Student: One target residue catches my eye: an aspartate in a loop, acidic and exposed, held by a hydrogen bond from an antibody serine. The target is a bacterial Ig-like domain-containing protein from Chloroflexota, and the binder is an antibody Fv. Here are the sequences I'm starting from.
Target: MPTATVTPVPTATPTPEPTPTSTPRSVTFNLALDFEGIGDESVVRSDTVLLRGRTTPDAIVSVNGVIIPVQADGTFELTLALDPGPNLIEIVASDLDGNSVSSSLAIISIPEDSP
Starting heavy and light chains: VH: QVQLQESGPGLVKPSETLSLTCTVSGGSISSSRYSWGWIRQPPGKGLEWIGSISSSGITKYNPSLKSRVTISVDTSKNQFSLKMNSMTAADTAVYYCARQELLISASSRNKWGYYFDYWGQGTLVTVSS VL: QSALTQPPSVSGAPGQRVAISCTGSSAINLDDVFVHWYQQLPRTAPKLLIYGDNRRPSGVPDRFSGSQSGTSASLVITGLQPEDEADYFCQSLDYDTVAIVFGTGTKVTVL

The predicted pose of the binder on its target:
């Protein structure tokens, strides 16, 4: 629990000056979010679709505000329920430092019997 | 196709612990797509969710049963298991295992939920002296 | 007040329409979570009938349909057949606790 602001910021500074943290060189700038099989503006002929993706290991992923399971290697998959026509899906990957990356996908559903 | 099969004793004495195993075939228990649930049905009555476990071992339990239930997964055997302590006659039921899938709406509504798409055949557990 | 409530029974003649309601308590807002339906034929395991409020798995006839509005969901069977005589359960979840909840169950009788 980050309590009392881990940065209880003393003006009368006892301290190790945190100068090195001013330059971001962390893996958080490489926080990835990639998809396979479907992408933005994909057209599908069903009322569901399997979303497959990959993020940086240890990232937390949400889809339309719902946190989903992610494997240790950063891969994830889940079933999306679609309405006929365009569907907007917001995917957010975030790390424990509060950095995030997001994608918005529009998936078009034309549900019908298909050959 | 995925198939689930419950196994374990059909008779348990009062105050003892029930131990059941569900064997999954035709699919892998290790997939992050699915969770694995236990549901019970007393004779002539409705369905009651007991709890579920993810492939990584994260559990959720029915709050009314949580104090006496443990669910575990053994990925090497493609199995998951139920233990329920302090059994009473009220726990007499058919016990089912089932595969649980997450569904998320991709429309403007933020709807979601879990459903059970494959069920085992069920095993009757009777609690009697 | 945490249950999904269904009528204990409904009946209809072959070919008729029956509807089964599923009403959430104040703790379950069905606008935020999907409702699913299961058919349980005598002495068998439940079988997924409708998921995601209104979606049919492969193999389920289109005479079965689902809908949801507000605190209530409905399963409708049109063209009622003798083989539809079974118990039907709705199922959803408590959004805040992620506790899975089954409805009280409805027996459909074909007259």
């Amino acid at each position: 629990m980050p309590t009392a602001t881990v940065t209880p910021v003393p003006t009368a500074t006892p301290t190790p000056e945190p100068t090195p943290t001013s330059t971001p060189r962390s893996v958080t700038f490489n926080l990835a979010l990639d998809f396979e099989g479907i992408g933005d503006e994909s057209v599908v002929r069903s009322d569901t679709v399997l979303l497959r993706g990959r993020t940086t290991p240890d990232a937390i992923v949400s889809v339309n505000g719902v946190i989903i399971p992610v494997q240790a290697d950063g891969t994830f998959e889940l079933t999306l329920a679609l309405d006929p026509g365009p569907n907007l899906i917001e995917i957010v990957a975030s790390d424990l430092d509060g950095n995030s990356v997001s994608s918005s996908l529009a998936i078009i559903s034309i549900p019908e019997d298909s050959p | 196709q995925v198939q689930l099969q419950e196994s374990g004793p059909g008779l348990v004495k009062p105050s003892e612990t029930l131990s059941l195993t569900c064997t999954v075939s035709g699919g892998s228990i290790s997939s992050s797509r699915y969770s694995w649930g236990w549901i019970r049905q007393p004779p002539g009555k409705g369905l009651e969710w007991i709890g579920s476990i993810s492939s990584s071992g994260i559990t959720k339990y029915n709050p009314s049963l949580k104090s006496r239930v443990t669910i575990s997964v053994d990925t090497s055997k493609n199995q998951f298991s139920l233990k329920m302590n302090s059994m009473t006659a009220a726990d007499t039921a058919v016990y089912y295992c089932a595969r649980q899938e997450l569904l998320i709406s991709a429309s403007s509504r933020n709807k979601w939920g879990y459903y059970f798409d494959y069920w085992g055949q069920g095993t009757l557990v009777t609690v009697s002296s | 007040q945490s249950a999904l409530t269904q009528p204990p029974s409904v009946s209809g003649a072959p070919g008729q329409r029956v509807a089964i309601s599923c009403t959430g308590s104040s703790a379950i807002n069905l606008d935020d979570v999907f409702v699913h339906w299961y058919q349980q034929l005598p002495r068998t395991a439940p079988k997924l009938l409708i998921y995601g409020d209104n979606r049919r798995p492969s193999g389920v006839p289109d005479r079965f349909s689902g809908s949801q509005s507000g605190t209530s969901a409905s399963l409708v069977i049109t063209g009622l057949q003798p083989e539809d005589e079974a118990d039907y359960f709705c199922q959803s979840l408590d959004y805040d606790t992620v506790a899975i909840v089954f409805g009280t169950g409805t027996k459909v009788t074909v007259l």
What surrounds that aspartate?

Tutor: That is target D83, held by heavy S107. Beside it, heavy CDR-H3 lies along the target strand T79 to A81, with I104 and A106 pairing backbone to backbone and L103 resting on T79 and A81. Heavy R33 reaches E77, and light R55 reaches D47 and L82. Numbers run sequentially along each chain. Nothing here has been measured in a lab: the structures are modelled, and each effect is called from how a structure prediction model rates the interface.

Student: Heavy A106 sits in CDR-H3 against target N87 and I89, its backbone bonded to A81 and L88. Does A106->F hurt the binder's binding?

Tutor: Yes, it is predicted to hurt binding badly, so the starting design stays the incumbent. The model no longer finds a placement it trusts, so there are no new contacts to read. Alanine is small and phenylalanine is bulky, so a lack of room is a reasonable inference.

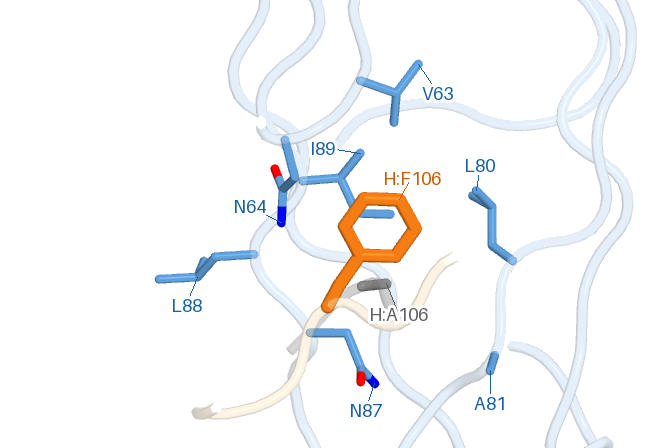
Heavy A106->F, drawn with target V63, N64, L80, A81, N87, L88 and I89; old side chain gray, new one orange, target residues blue. Dashes in these pictures mark polar contacts in a single prediction; the discussion ignores those that don't recur across predictions.

Student: Next is heavy W112, also in CDR-H3, which lies against target V66. With W112->L, does the binder become less sticky toward the target?

Tutor: No, it is predicted to become stickier, and W112->L is carried forward. L112 keeps V66 and adds P8, while the pose shifts: heavy L102 gains L78 and heavy I104 loses V63. Perhaps the broad aromatic ring simply isn't needed beside V66; the contacts don't settle it.

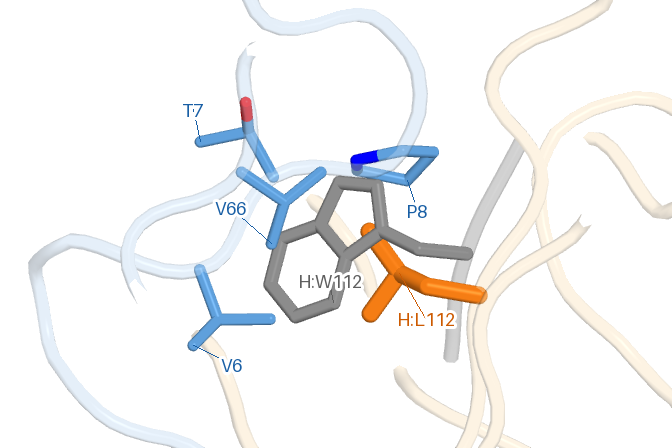
Heavy W112->L, with target V6, T7, P8 and V66.

Student: Now a double swap, heavy S32->R + light V33->F. S32 is in CDR-H1 against target Q71; V33 is in CDR-L1 with no steady target contact. Good or bad for binding?

Tutor: Bad, by the prediction, and the incumbent stays. R32 does spread over Q71, T75, F76 and E77 and forms a salt bridge with E77, a natural match of charges. F33 still finds no steady contact, and heavy L102 loses L78 as the pose shifts. The new salt bridge evidently doesn't make up for the rest, but the pair can't tell us which swap does the damage.

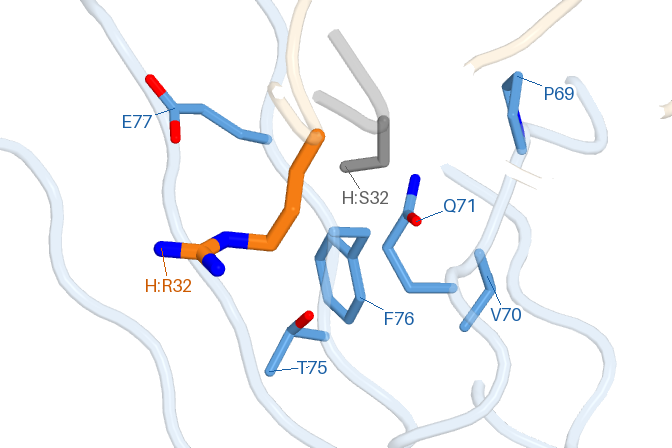
Heavy S32->R, with target P69, V70, Q71, T75, F76 and E77.

Student: Heavy L103 lies against target T79 and A81. Can you tell me whether L103->K improves the affinity of this binder for the target?

Tutor: No, the predicted affinity drops sharply, and the incumbent is unchanged. The model loses its grip on the pose, so no replacement contacts can be read. A likely reason is that lysine puts a charge where leucine offered a greasy surface.

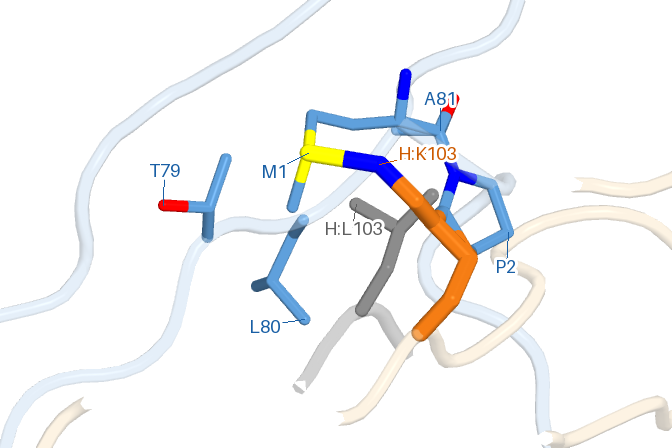
Heavy L103->K, with target M1, P2, T79, L80 and A81.

Student: Heavy I104 touches target V66 and L78, and its backbone pairs with T79 and A81. How does I104->V change binding?

Tutor: It is predicted to leave binding about as it is, so it isn't carried forward. V104 keeps every one of those contacts, and L102 gains I68 in a small shift of pose. Both side chains are branched and greasy, which probably explains why so little changes.

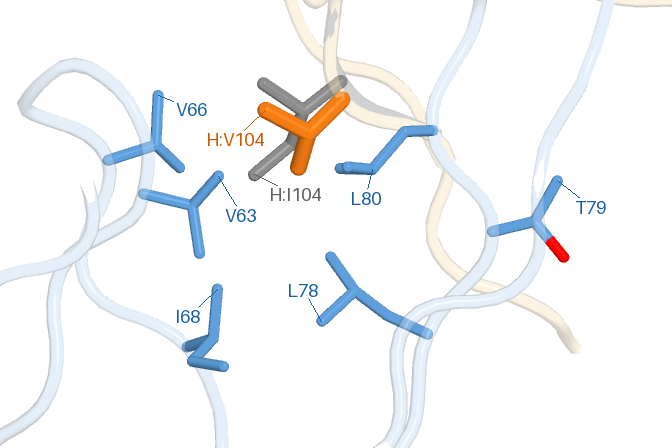
Heavy I104->V, with target V63, V66, I68, L78, T79 and L80.

Student: Back to heavy A106, still beside target N87 and I89 and now backbone-bonded to A81 alone. Rank A106->L against the incumbent: which binds more strongly?

Tutor: The incumbent, by a wide predicted margin, and it stays. As with phenylalanine, no dependable pose emerges. Leucine isn't aromatic, so the shared feature is size, which fits the idea of a tight spot.

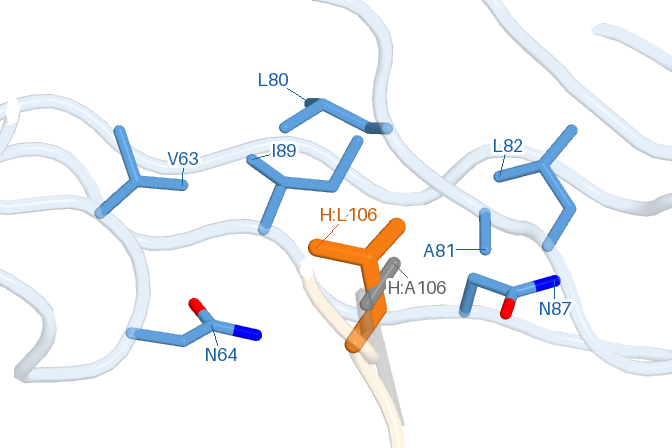
Heavy A106->L, with target V63, N64, L80, A81, L82, N87 and I89.

Student: What about going the other way, heavy A106->G? Does losing that methyl group hurt binding?

Tutor: No, it is predicted to help, and A106->G joins the incumbent. The side-chain contacts with N87 and I89 go, but the backbone now bonds with L88 as well as A81. The smallest residue probably lets the two backbones pair more fully, in line with the trouble larger ones had here.

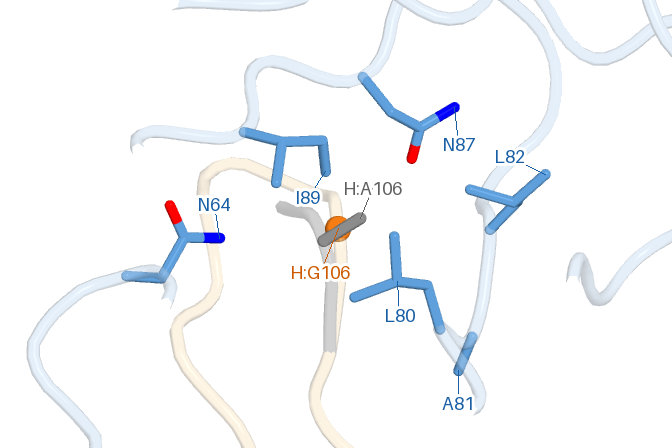
Heavy A106->G, with target N64, L80, A81, L82, N87 and I89.

Student: Now heavy I104->F + heavy S107->Q, the second touching our aspartate, D83. Does the binder become less sticky?

Tutor: Yes, much less sticky in the prediction, so neither swap is kept. F104 holds I104's contacts and adds V63, but Q107 gives up D83 for N87. Elsewhere, heavy S105 loses its backbone bond to N64, light F34 loses A81 and light Y51 loses T48. Phenylalanine's extra bulk may disturb the neighbours, though the two swaps can't be separated.

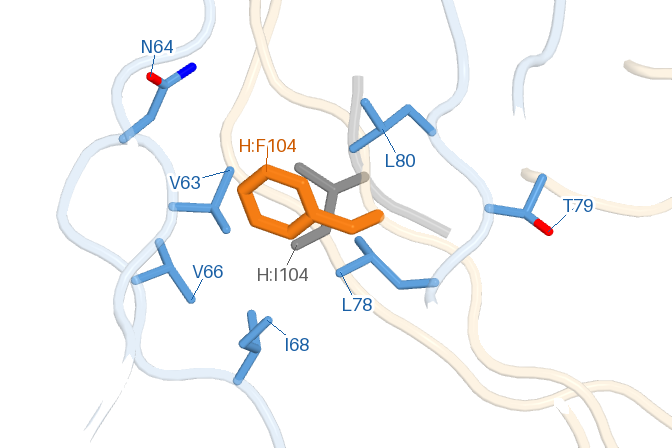
Heavy I104->F, with target V63, N64, V66, I68, L78, T79 and L80.

Student: On the light chain, Y51->F + R55->G. Y51 is a framework residue against target T48; R55, in CDR-L2, bonds to the backbones of D47 and L82. Good or bad?

Tutor: Bad, as predicted, and the incumbent holds. F51 keeps T48, but G55 loses both hydrogen bonds and only grazes D47. Heavy I104 gains V63 and L80, which isn't enough to compensate. Losing the long, charged side chain is the likelier cost, though the swaps come together.

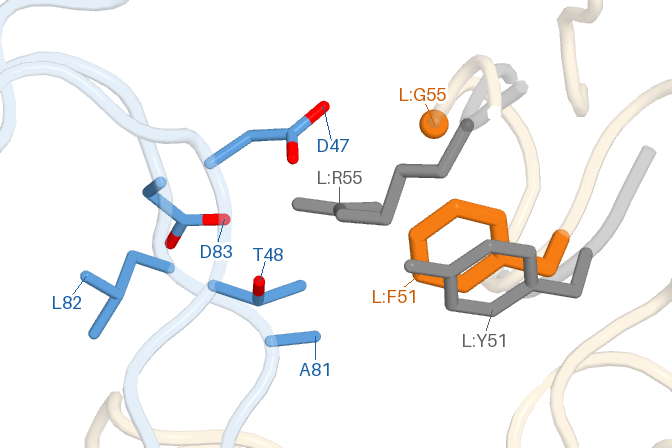
Light Y51->F and light R55->G, with target D47, T48, A81, L82 and D83.

Student: Next, heavy S105->I + heavy G106->T. S105 makes a backbone bond to target N64, and G106 pairs with A81 and L88. Does this improve affinity?

Tutor: No, the predicted affinity falls steeply, and both swaps are dropped. The model can't place the loop reliably, so the contacts explain nothing directly. Both new residues are bulkier, and at 106 that again goes with a poor result, but S105->I may share the blame.

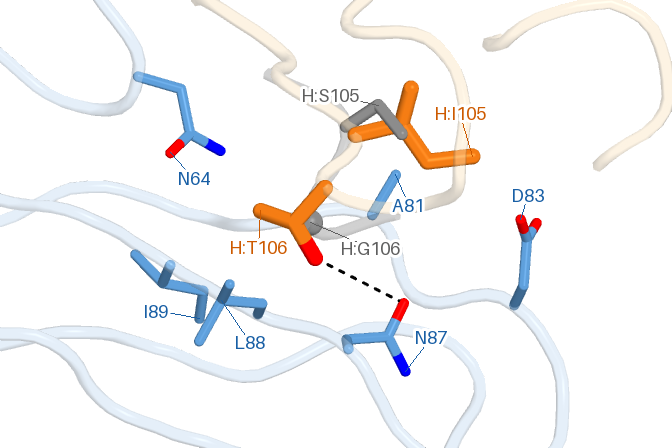
Heavy S105->I and heavy G106->T, with target N64, A81, D83, N87, L88 and I89.

Student: Heavy L103 again, against T79 and A81: how does an uncharged polar residue, L103->Q, change binding?

Tutor: It is predicted to erode binding severely, and the incumbent stays. Once more there is no pose to rely on. Glutamine carries no charge, so lysine's charge can't be the whole story; losing a greasy side chain is the inference that covers both.

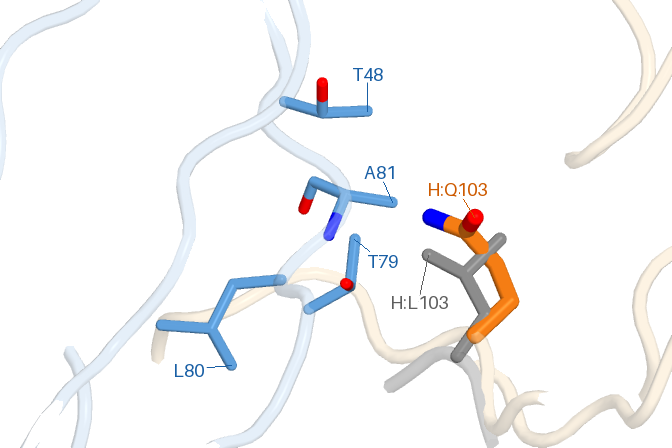
Heavy L103->Q laid onto the earlier design's pose, with target T48, T79, L80 and A81.

Student: Rank heavy S105->G + heavy L112->G against the incumbent. S105 has that backbone bond to N64, and L112 now only brushes V66.

Tutor: The incumbent is predicted to bind far more strongly, so it remains. No convincing pose survives. Two glycines could leave the loop too flexible, but that is a guess, and the swaps can't be told apart.

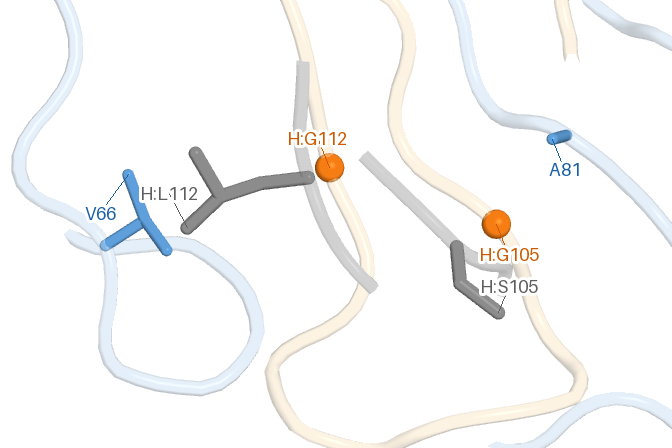
Heavy S105->G and heavy L112->G laid onto the earlier design's pose, with target V66 and A81.

Student: Now heavy L112->R + light R55->K. Position 112 is near V66, and R55 holds D47 and L82. Does this pair hurt binding?

Tutor: No, it is predicted to help, and both swaps are carried forward. R112 rests more firmly on V66. K55 keeps the bonds to the D47 and L82 backbones and adds T48, plausibly because it is also long and positively charged. Heavy I104 gains V63 and L80, and heavy N110 pairs with N64 through the backbone, while L102 loses L78. Which swap matters more is unknown.

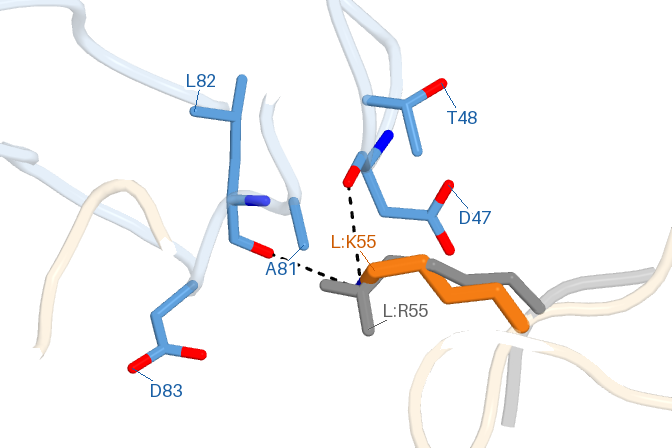
Light R55->K, with target D47, T48, A81, L82 and D83.

Student: Then heavy S31->Q + heavy I104->V. S31, in CDR-H1, just grazes target Q71 and E77; I104 now covers V63, V66, L78 and L80. Stickier or less sticky?

Tutor: Stickier, according to the prediction, and both swaps join the incumbent. V104 keeps all of I104's contacts. Q31 itself only grazes Q71, but its neighbour S32 gains hydrogen bonds to Q71 through both backbone and side chain, while R33 loses its packing against L50 and E77. I104->V alone was neutral earlier, which hints at S31->Q, but that was in a different incumbent.

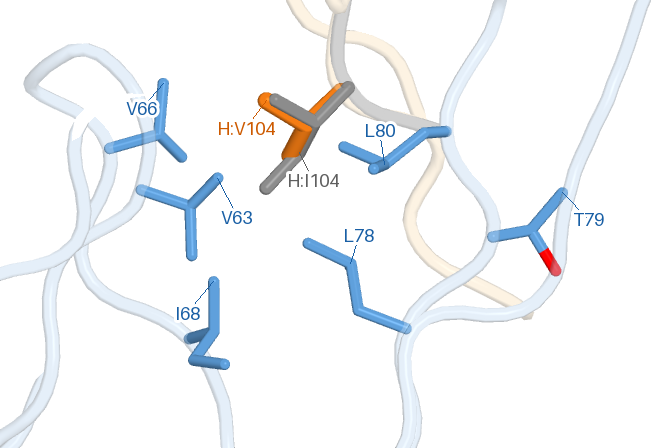
Heavy I104->V, with target V63, V66, I68, L78, T79 and L80.

Student: And light F34->P, in CDR-L1, where F34 lies against target A81: good or bad?

Tutor: Bad, and by a large predicted margin, so F34 stays. The pose is no longer dependable. Proline lacks the aromatic ring that covered A81, a plausible part of the loss.

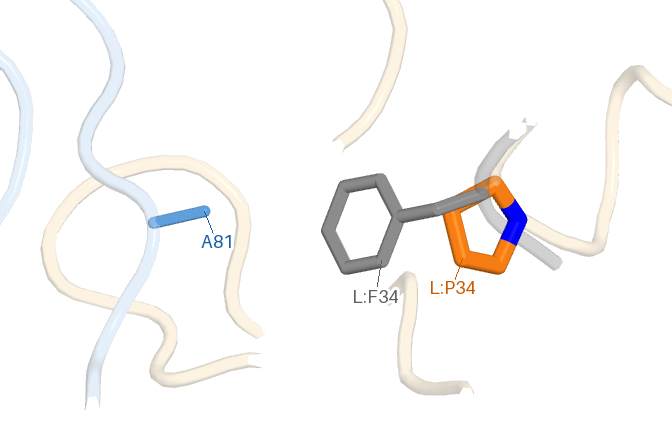
Light F34->P laid onto the earlier design's pose, with target A81.

Student: So which design ends up on top?

Tutor: The one with heavy S31->Q, I104->V, A106->G and W112->R plus light R55->K, predicted to be far better than the start.
Final heavy and light chains: VH: QVQLQESGPGLVKPSETLSLTCTVSGGSISQSRYSWGWIRQPPGKGLEWIGSISSSGITKYNPSLKSRVTISVDTSKNQFSLKMNSMTAADTAVYYCARQELLVSGSSRNKRGYYFDYWGQGTLVTVSS VL: QSALTQPPSVSGAPGQRVAISCTGSSAINLDDVFVHWYQQLPRTAPKLLIYGDNKRPSGVPDRFSGSQSGTSASLVITGLQPEDEADYFCQSLDYDTVAIVFGTGTKVTVL

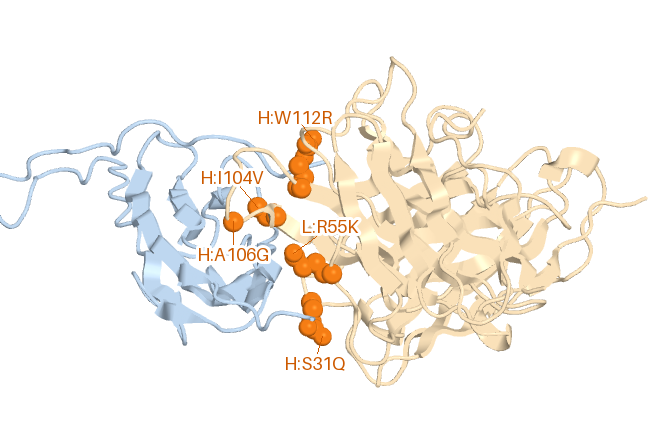
The whole final complex, target pale blue and binder pale orange, with the side chains that differ from the start as orange spheres.

Student: What does this target want from a binder, then?

Tutor: The predictions favor a CDR-H3 that pairs with the T79 to A81 strand. Keep heavy 103 greasy, since lysine and glutamine both fail there. Keep 104 branched and greasy: valine serves as well as isoleucine, while phenylalanine is suspect, though tested only alongside S107->Q. Keep 106 as small as possible, ideally glycine. Position 112 accepts leucine or arginine over tryptophan, the arginine tested only in a pair. Leave S105 and S107 alone, with their links to N64 and D83, though neither was tested by itself.

In CDR-H1, small S32 bonding to Q71 looks better than an arginine reaching for E77, which R33 already pairs with in the final model. On the light chain, keep aromatic F34 over A81 and a long, positive side chain at 55 near D47 and L82. Above all, avoid bulk at 106 and polar side chains at 103.